Client: The target is an antibiotic biosynthesis monooxygenase from Mesorhizobium: MSKINQTVNGGSVFRVDKFVVPAGAREEILAKVRTTHELLRLQHGFVQDFLLEQFSGPGEFNLVTIVEWESQAAVDNVVPIVKDAHER

My starting nanobody is: QVQLQESGGGLVQAGGSLRLSCAASGRTIRNDSMGWYRQAPGKERELVATILAYDITYYADSVRGRFTIARDNAKNTVYLQMNSLNPEDTAVYYCNAIVRSPNSGRPYDYWGQGTQVTVSS

How does it sit?

Consultant: All structures and binding effects here are predictions, with no binder made or tested. Numbering runs sequentially along each chain, without an antibody scheme.

The binder's CDR2 loop lays L52 and I56 against target F19 and I29. Binder S33, in CDR1, hydrogen bonds to the backbone of target V20, while CDR3 covers V20 and the target loop around E60. Framework R64 forms a salt bridge with target E28.

Client: From here, substitutions are in the binder, and the residues they touch are the target's. What about L52F, I56W, Y58F and N103S? L52 and I56 share F19 and I29, Y58 rests on A25 and E28, and N103 grazes P58.

Consultant: This mutant is predicted to impair binding. No reliable pose emerges; two bulkier side chains may crowd the F19 patch as the binder now sits.

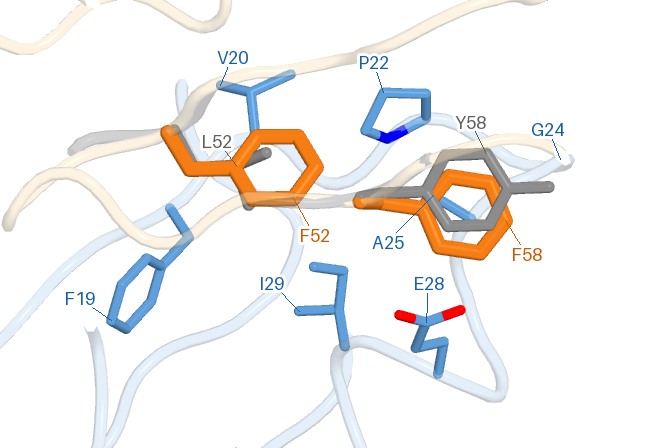
L52F and Y58F are overlaid on the earlier pose near target F19 and E28, with old side chains gray, new ones orange and target residues blue. Throughout, dashed lines are the polar contacts of just the one model drawn; the text counts only contacts that most of the models share.

Client: And Y58G, Y59L, P102F and N103D? Y58 covers A25 and E28, P102 makes a backbone hydrogen bond with G59, and Y59 and N103 make only glancing contact.

Consultant: They are predicted to impair binding, and leave the placement uncertain. Losing the Y58 ring could matter, but its effect isn't isolated.

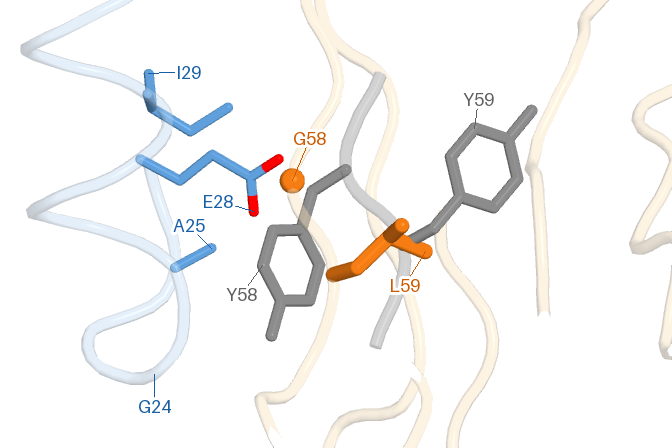
Y58G and Y59L appear beside target A25 and E28.

Client: What does I98V do alone? I98 lies against V20 and P22.

Consultant: It is predicted to impair binding, with no dependable pose. Valine is one carbon shorter, so the starting arrangement may rely on isoleucine's reach.

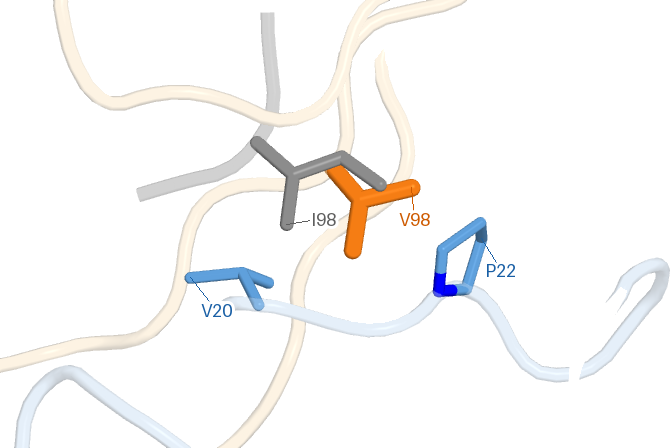
I98V is shown with target V20 and P22.

Client: Take S33L, R100F, N103I and G105M. S33 bonds to V20, R100 touches V20 and E60 through N62, and the other two skim the loop at P58.

Consultant: The combination is predicted to impair binding. Its contacts are unclear, though making four positions hydrophobic may suit the polar groups nearby poorly.

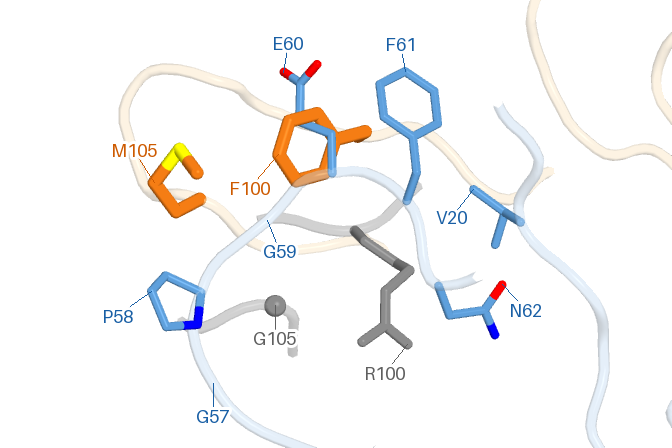
R100F and G105M are overlaid on the earlier pose near target E60 and F61.

Client: How about L52F by itself? L52 nestles among F19, V21, P22 and I29.

Consultant: L52F is predicted to impair binding and yields no trustworthy pose. Perhaps the starting geometry leaves too little room for a rigid ring.

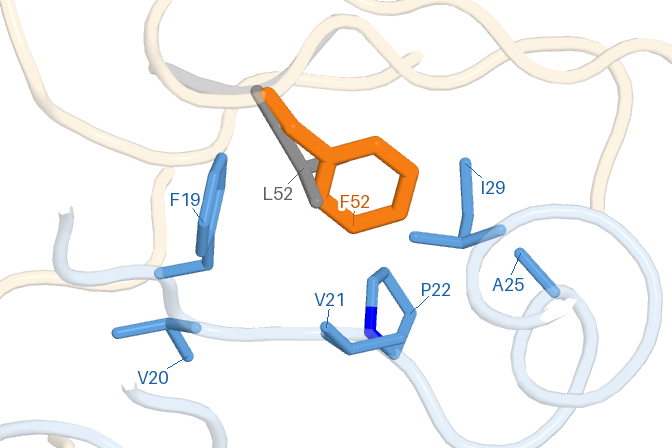
L52F is overlaid on the earlier pose near target F19 and I29.

Client: What of I56Q, S101H, P102K and G105S? I56 touches F19, I29 and H86, P102 bonds to G59, and S101 and G105 brush that loop.

Consultant: Together they are predicted to impair binding. No clear pose results; polar glutamine on a hydrophobic patch is one possible cause.

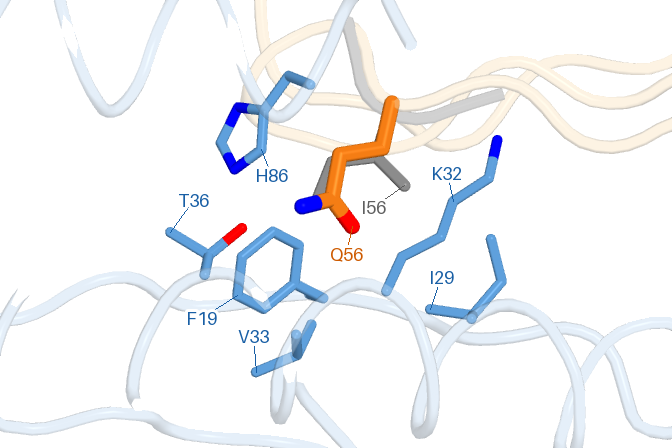
I56Q is overlaid on the earlier pose near target F19, I29 and H86.

Client: And S33Q? The serine touches V20 and hydrogen bonds to its backbone.

Consultant: This is predicted to improve binding greatly, making it the best design so far. Glutamine keeps both contacts while the pose shifts: binder A53 gains D17 and F19, L47 moves from G24 to P22, T50 loses P22, and L52 loses V21. The longer side chain may hold the same bond while letting the binder settle better.

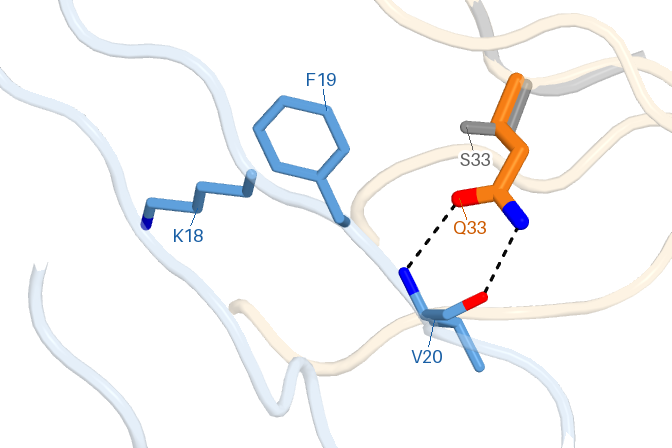
S33Q is shown near target V20, with the old binder laid onto the new pose.

Client: Keeping Q33, what about N31Y, D32L, I98W and P107I? N31's backbone bonds to S2, which D32 grazes. I98 touches V20, and P107 spans V20 and G59 through F61.

Consultant: They are predicted to impair binding sharply. Y31 meets R15, L32 has no stable partner, W98 keeps V20, and I107 touches K18 and F61. Losing proline's rigidity and broad contact may contribute.

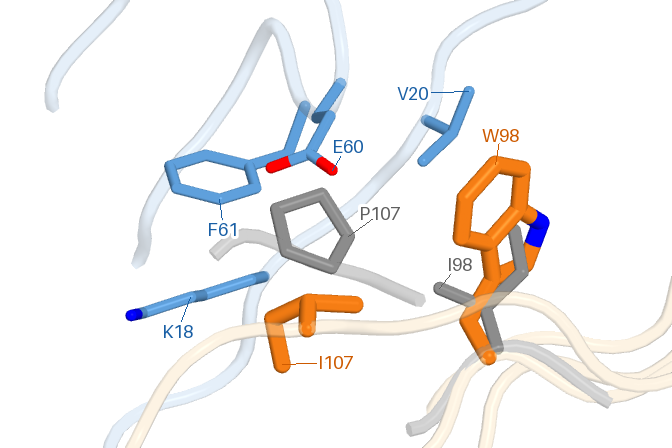
P107I and I98W appear near target V20 and F61, with the old binder on the new pose.

Client: Consider Y54P, R100K, N103G and Y108E. Y54 now lies against R15, T36, L40 and V82. R100 touches F61, close to the similarly positive K18. The others lack steady contacts.

Consultant: This set is predicted to impair binding severely. P54 touches only M1, and K100 sits near two positive residues, K3 and K18. Lost aromatic packing and continued repulsion are plausible reasons.

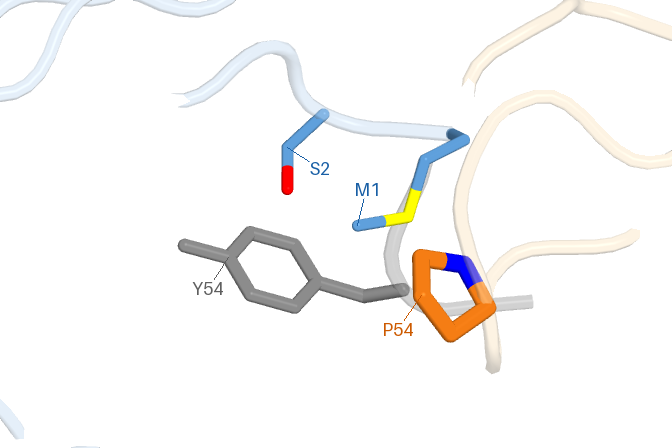
Y54P appears near target M1 and S2, with the old binder on the new pose.

Client: What about R27G, Y54H, T57S and R106W? R27 grazes M1 and S2, Y54 has those same partners, T57's backbone bonds to K32, and R106 forms a salt bridge with E60.

Consultant: The mutant is predicted to impair binding greatly. It sits differently, with H54 on H86, W106 on V16, and no lasting contact from G27 or S57. The tyrosine and the salt bridge may both help set the orientation.

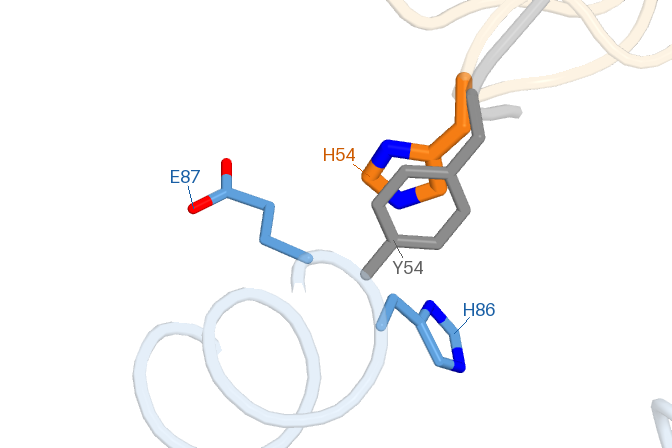
Y54H appears near target H86 and E87, with the old binder on the new pose.

Client: And D32G, I56T, Y58F and I98T? D32 brushes S2; I56 touches K32, V33 and H86; Y58 covers A25, E28 and I29; and I98 meets V20.

Consultant: These are predicted to impair binding heavily, with no convincing pose. Trading two isoleucines for smaller, polar threonines may weaken hydrophobic packing.

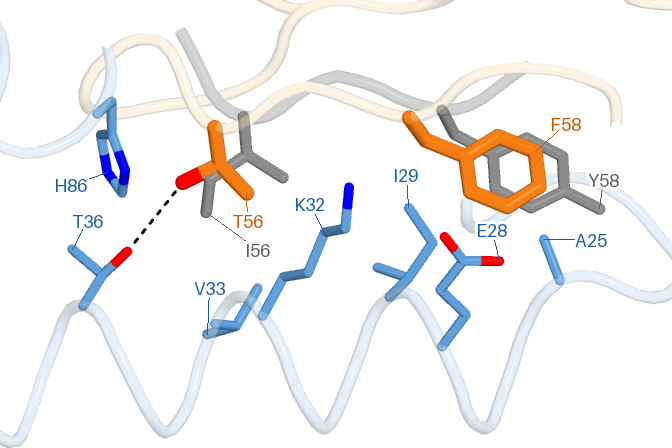
Y58F and I56T are shown with target E28, I29 and V33.

Client: Does V99I matter? V99 has no steady target contact.

Consultant: Predicted binding is about the same, so valine stays. Isoleucine finds no partner either, which probably explains it.

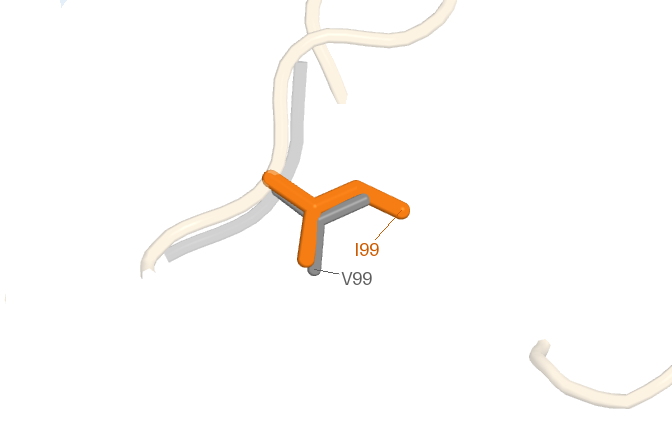
V99I is shown with no target residue close enough to draw.

Client: What about Q33W, replacing the glutamine bonded to V20's backbone?

Consultant: It is predicted to impair binding drastically, leaving no reliable pose. The bulky indole probably cannot reproduce glutamine's hydrogen bond in that space.

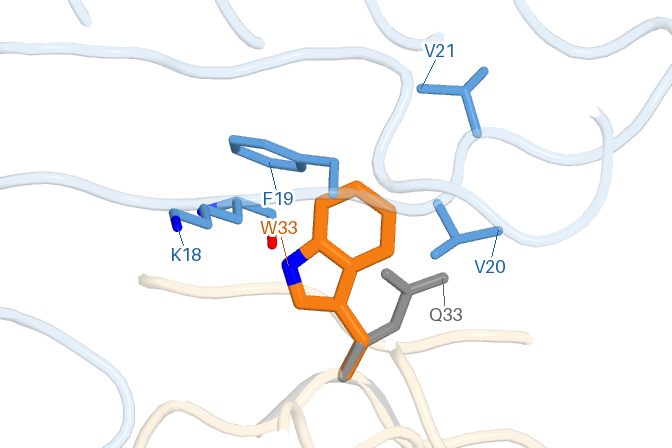
Q33W is overlaid on the earlier pose near target F19 and V20.

Client: Take L52F, I98V, V99I and R100E. L52 touches F19, I98 touches V20, V99 has no partner, and R100 rests on F61 near K18.

Consultant: This mutant is predicted to improve binding and becomes the best design so far. E100 keeps F61 and forms a salt bridge with K18. F52 reaches F19 and I29, V98 only skims the target, and I99 stays free. Binder N31 also gains a hydrogen bond to R15.

Turning repulsion into attraction is the likeliest reason, though R100E is not isolated. L52F and I98V were each unfavorable in the starting design, so their effects may depend on the pose or be outweighed here.

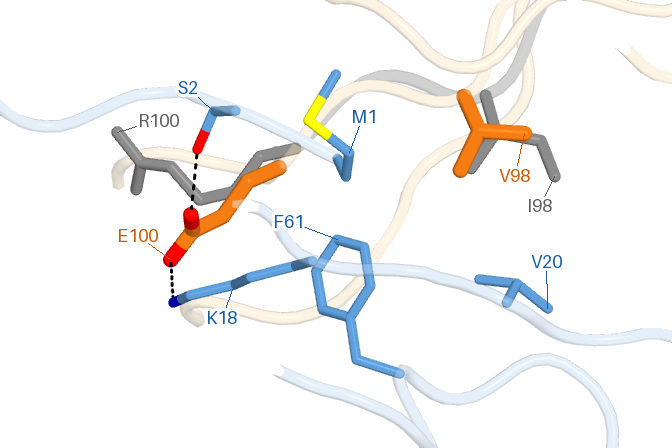
R100E and I98V are shown with target K18, V20 and F61.

Client: Carrying those four forward, what about Q33E, T57P, V98L and G105K? Q33 bonds to V20, T57's backbone bonds to K32, and V98 and G105 graze F61.

Consultant: They are predicted to impair binding strongly. Both hydrogen bonds persist and L98 meets V20, though binder P107 loses it. The contacts don't explain so large a drop; placing glutamate's charge against the target backbone might be costly.

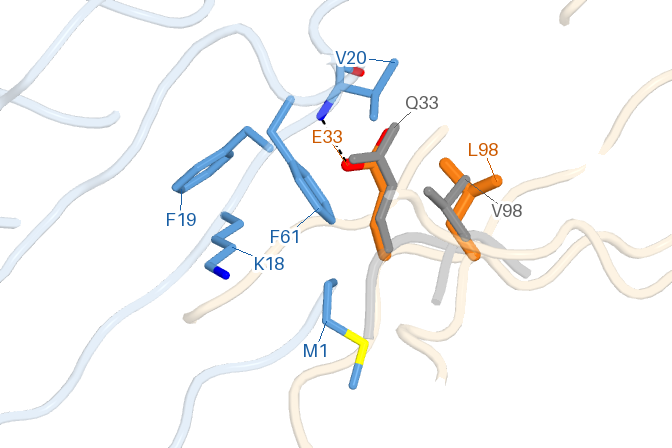
Q33E and V98L appear beside target V20 and F61.

Client: And R27G alone? R27 has no stable contact now.

Consultant: Binding is predicted to stay much the same, and R27 remains. Glycine makes no steady contact either, suggesting this position contributes little.

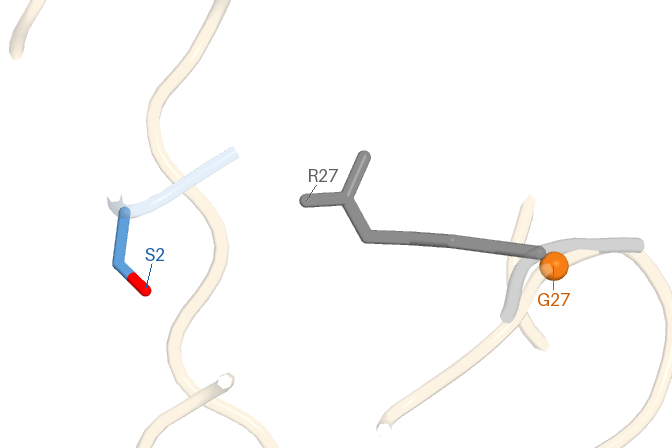
R27G is shown near target S2.

Client: What if V98I restores the isoleucine? V98 lightly brushes M1, V20 and F61.

Consultant: Predicted binding hardly changes, so V98 stays. I98 regains packing against V20, but this arrangement apparently doesn't depend on it.

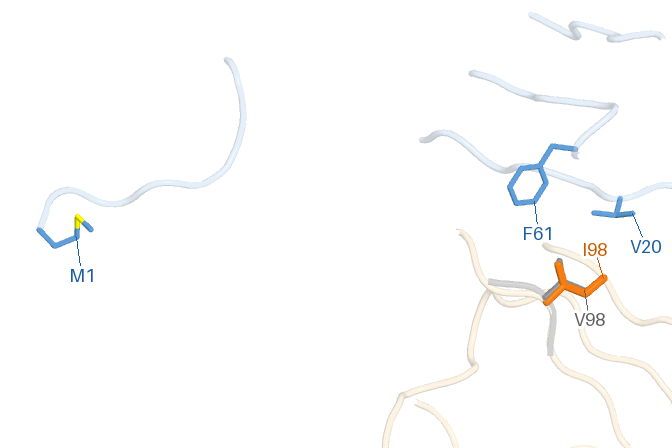
V98I appears with target M1, V20 and F61.

Client: How about F52L, D55G, I56Y and Y58A? F52 touches F19 and I29, D55 forms a salt bridge with K83, I56 meets K32 and V33, and Y58 spans P22, A25, E28 and I29.

Consultant: The set is predicted to impair binding greatly. L52 keeps both partners and Y56 touches more residues, but G55 loses the salt bridge and A58 loses P22. Those losses may outweigh the added contact.

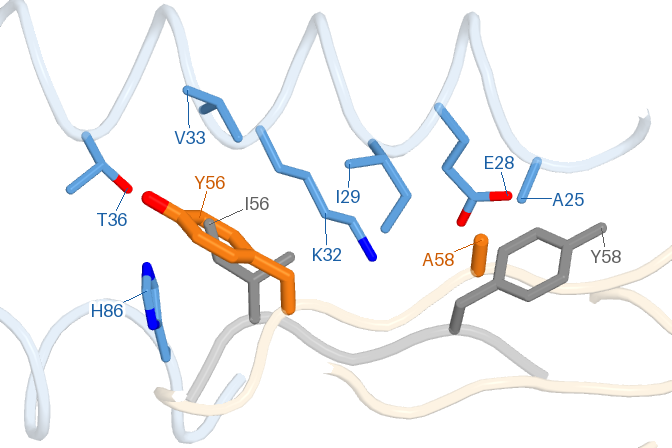
I56Y and Y58A are shown with target A25, I29, K32 and V33.

Client: And D32E, F52W, Y54G and Y58K? D32 grazes M1, F52 and Y58 sit as just described, and Y54 covers R15, T36, L40 and V82.

Consultant: These are predicted to impair binding severely, and no credible pose remains. Removing two aromatic rings while enlarging a third probably disrupts CDR2's fit.

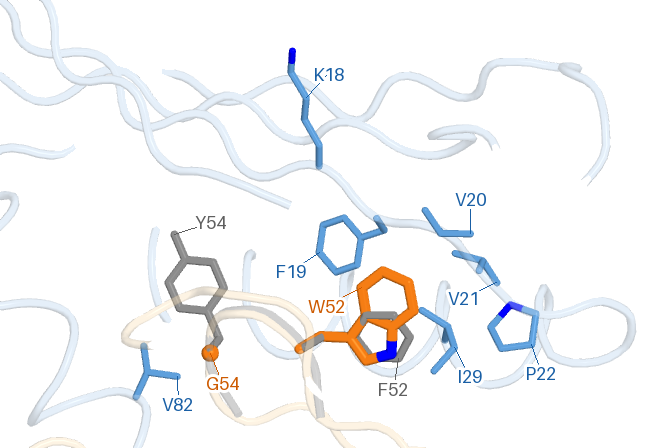
Y54G and F52W are overlaid on the earlier pose near target F19, I29 and V82.

Client: Which design is best overall?

Consultant: The one carrying S33Q, L52F, I98V, V99I and R100E, which together are predicted to improve binding greatly over the start, with a confidently modelled interface: QVQLQESGGGLVQAGGSLRLSCAASGRTIRNDQMGWYRQAPGKERELVATIFAYDITYYADSVRGRFTIARDNAKNTVYLQMNSLNPEDTAVYYCNAVIESPNSGRPYDYWGQGTQVTVSS

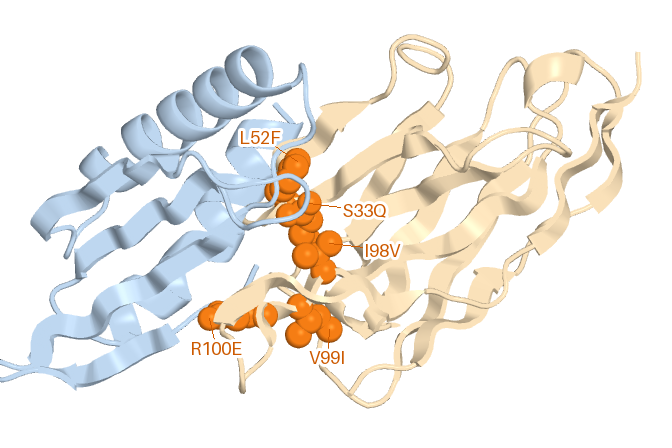
The final complex shows the target in pale blue and the binder in pale orange, with side chains that differ from the start as orange spheres.

Client: What does this target want from a binder?

Consultant: The predictions most clearly favor glutamine at binder position 33, hydrogen bonded to the backbone of target V20. They also favor a hydrophobic, aromatic CDR2, with binder F52, Y54, I56 and Y58 covering target F19 and the neighboring helices, though phenylalanine's advantage over leucine at 52 is unproven. Binder P107 covers target V20, E60 and F61.

Around that core, they favor complementary charges: binder E100 with target K18, D55 with target K83, R64 with target E28, and R106 with target E60. Support for these comes from modelled contacts and combined substitutions, so their individual worth is uncertain.

The predictions argue against tryptophan at binder position 33 and, less directly, against a positive charge at 100, polar replacements at 56, or losing the tyrosines at 54 and 58. Positions 27 and 99 tolerate the single substitutions tried, while the preference at 98 depends on the rest of the design.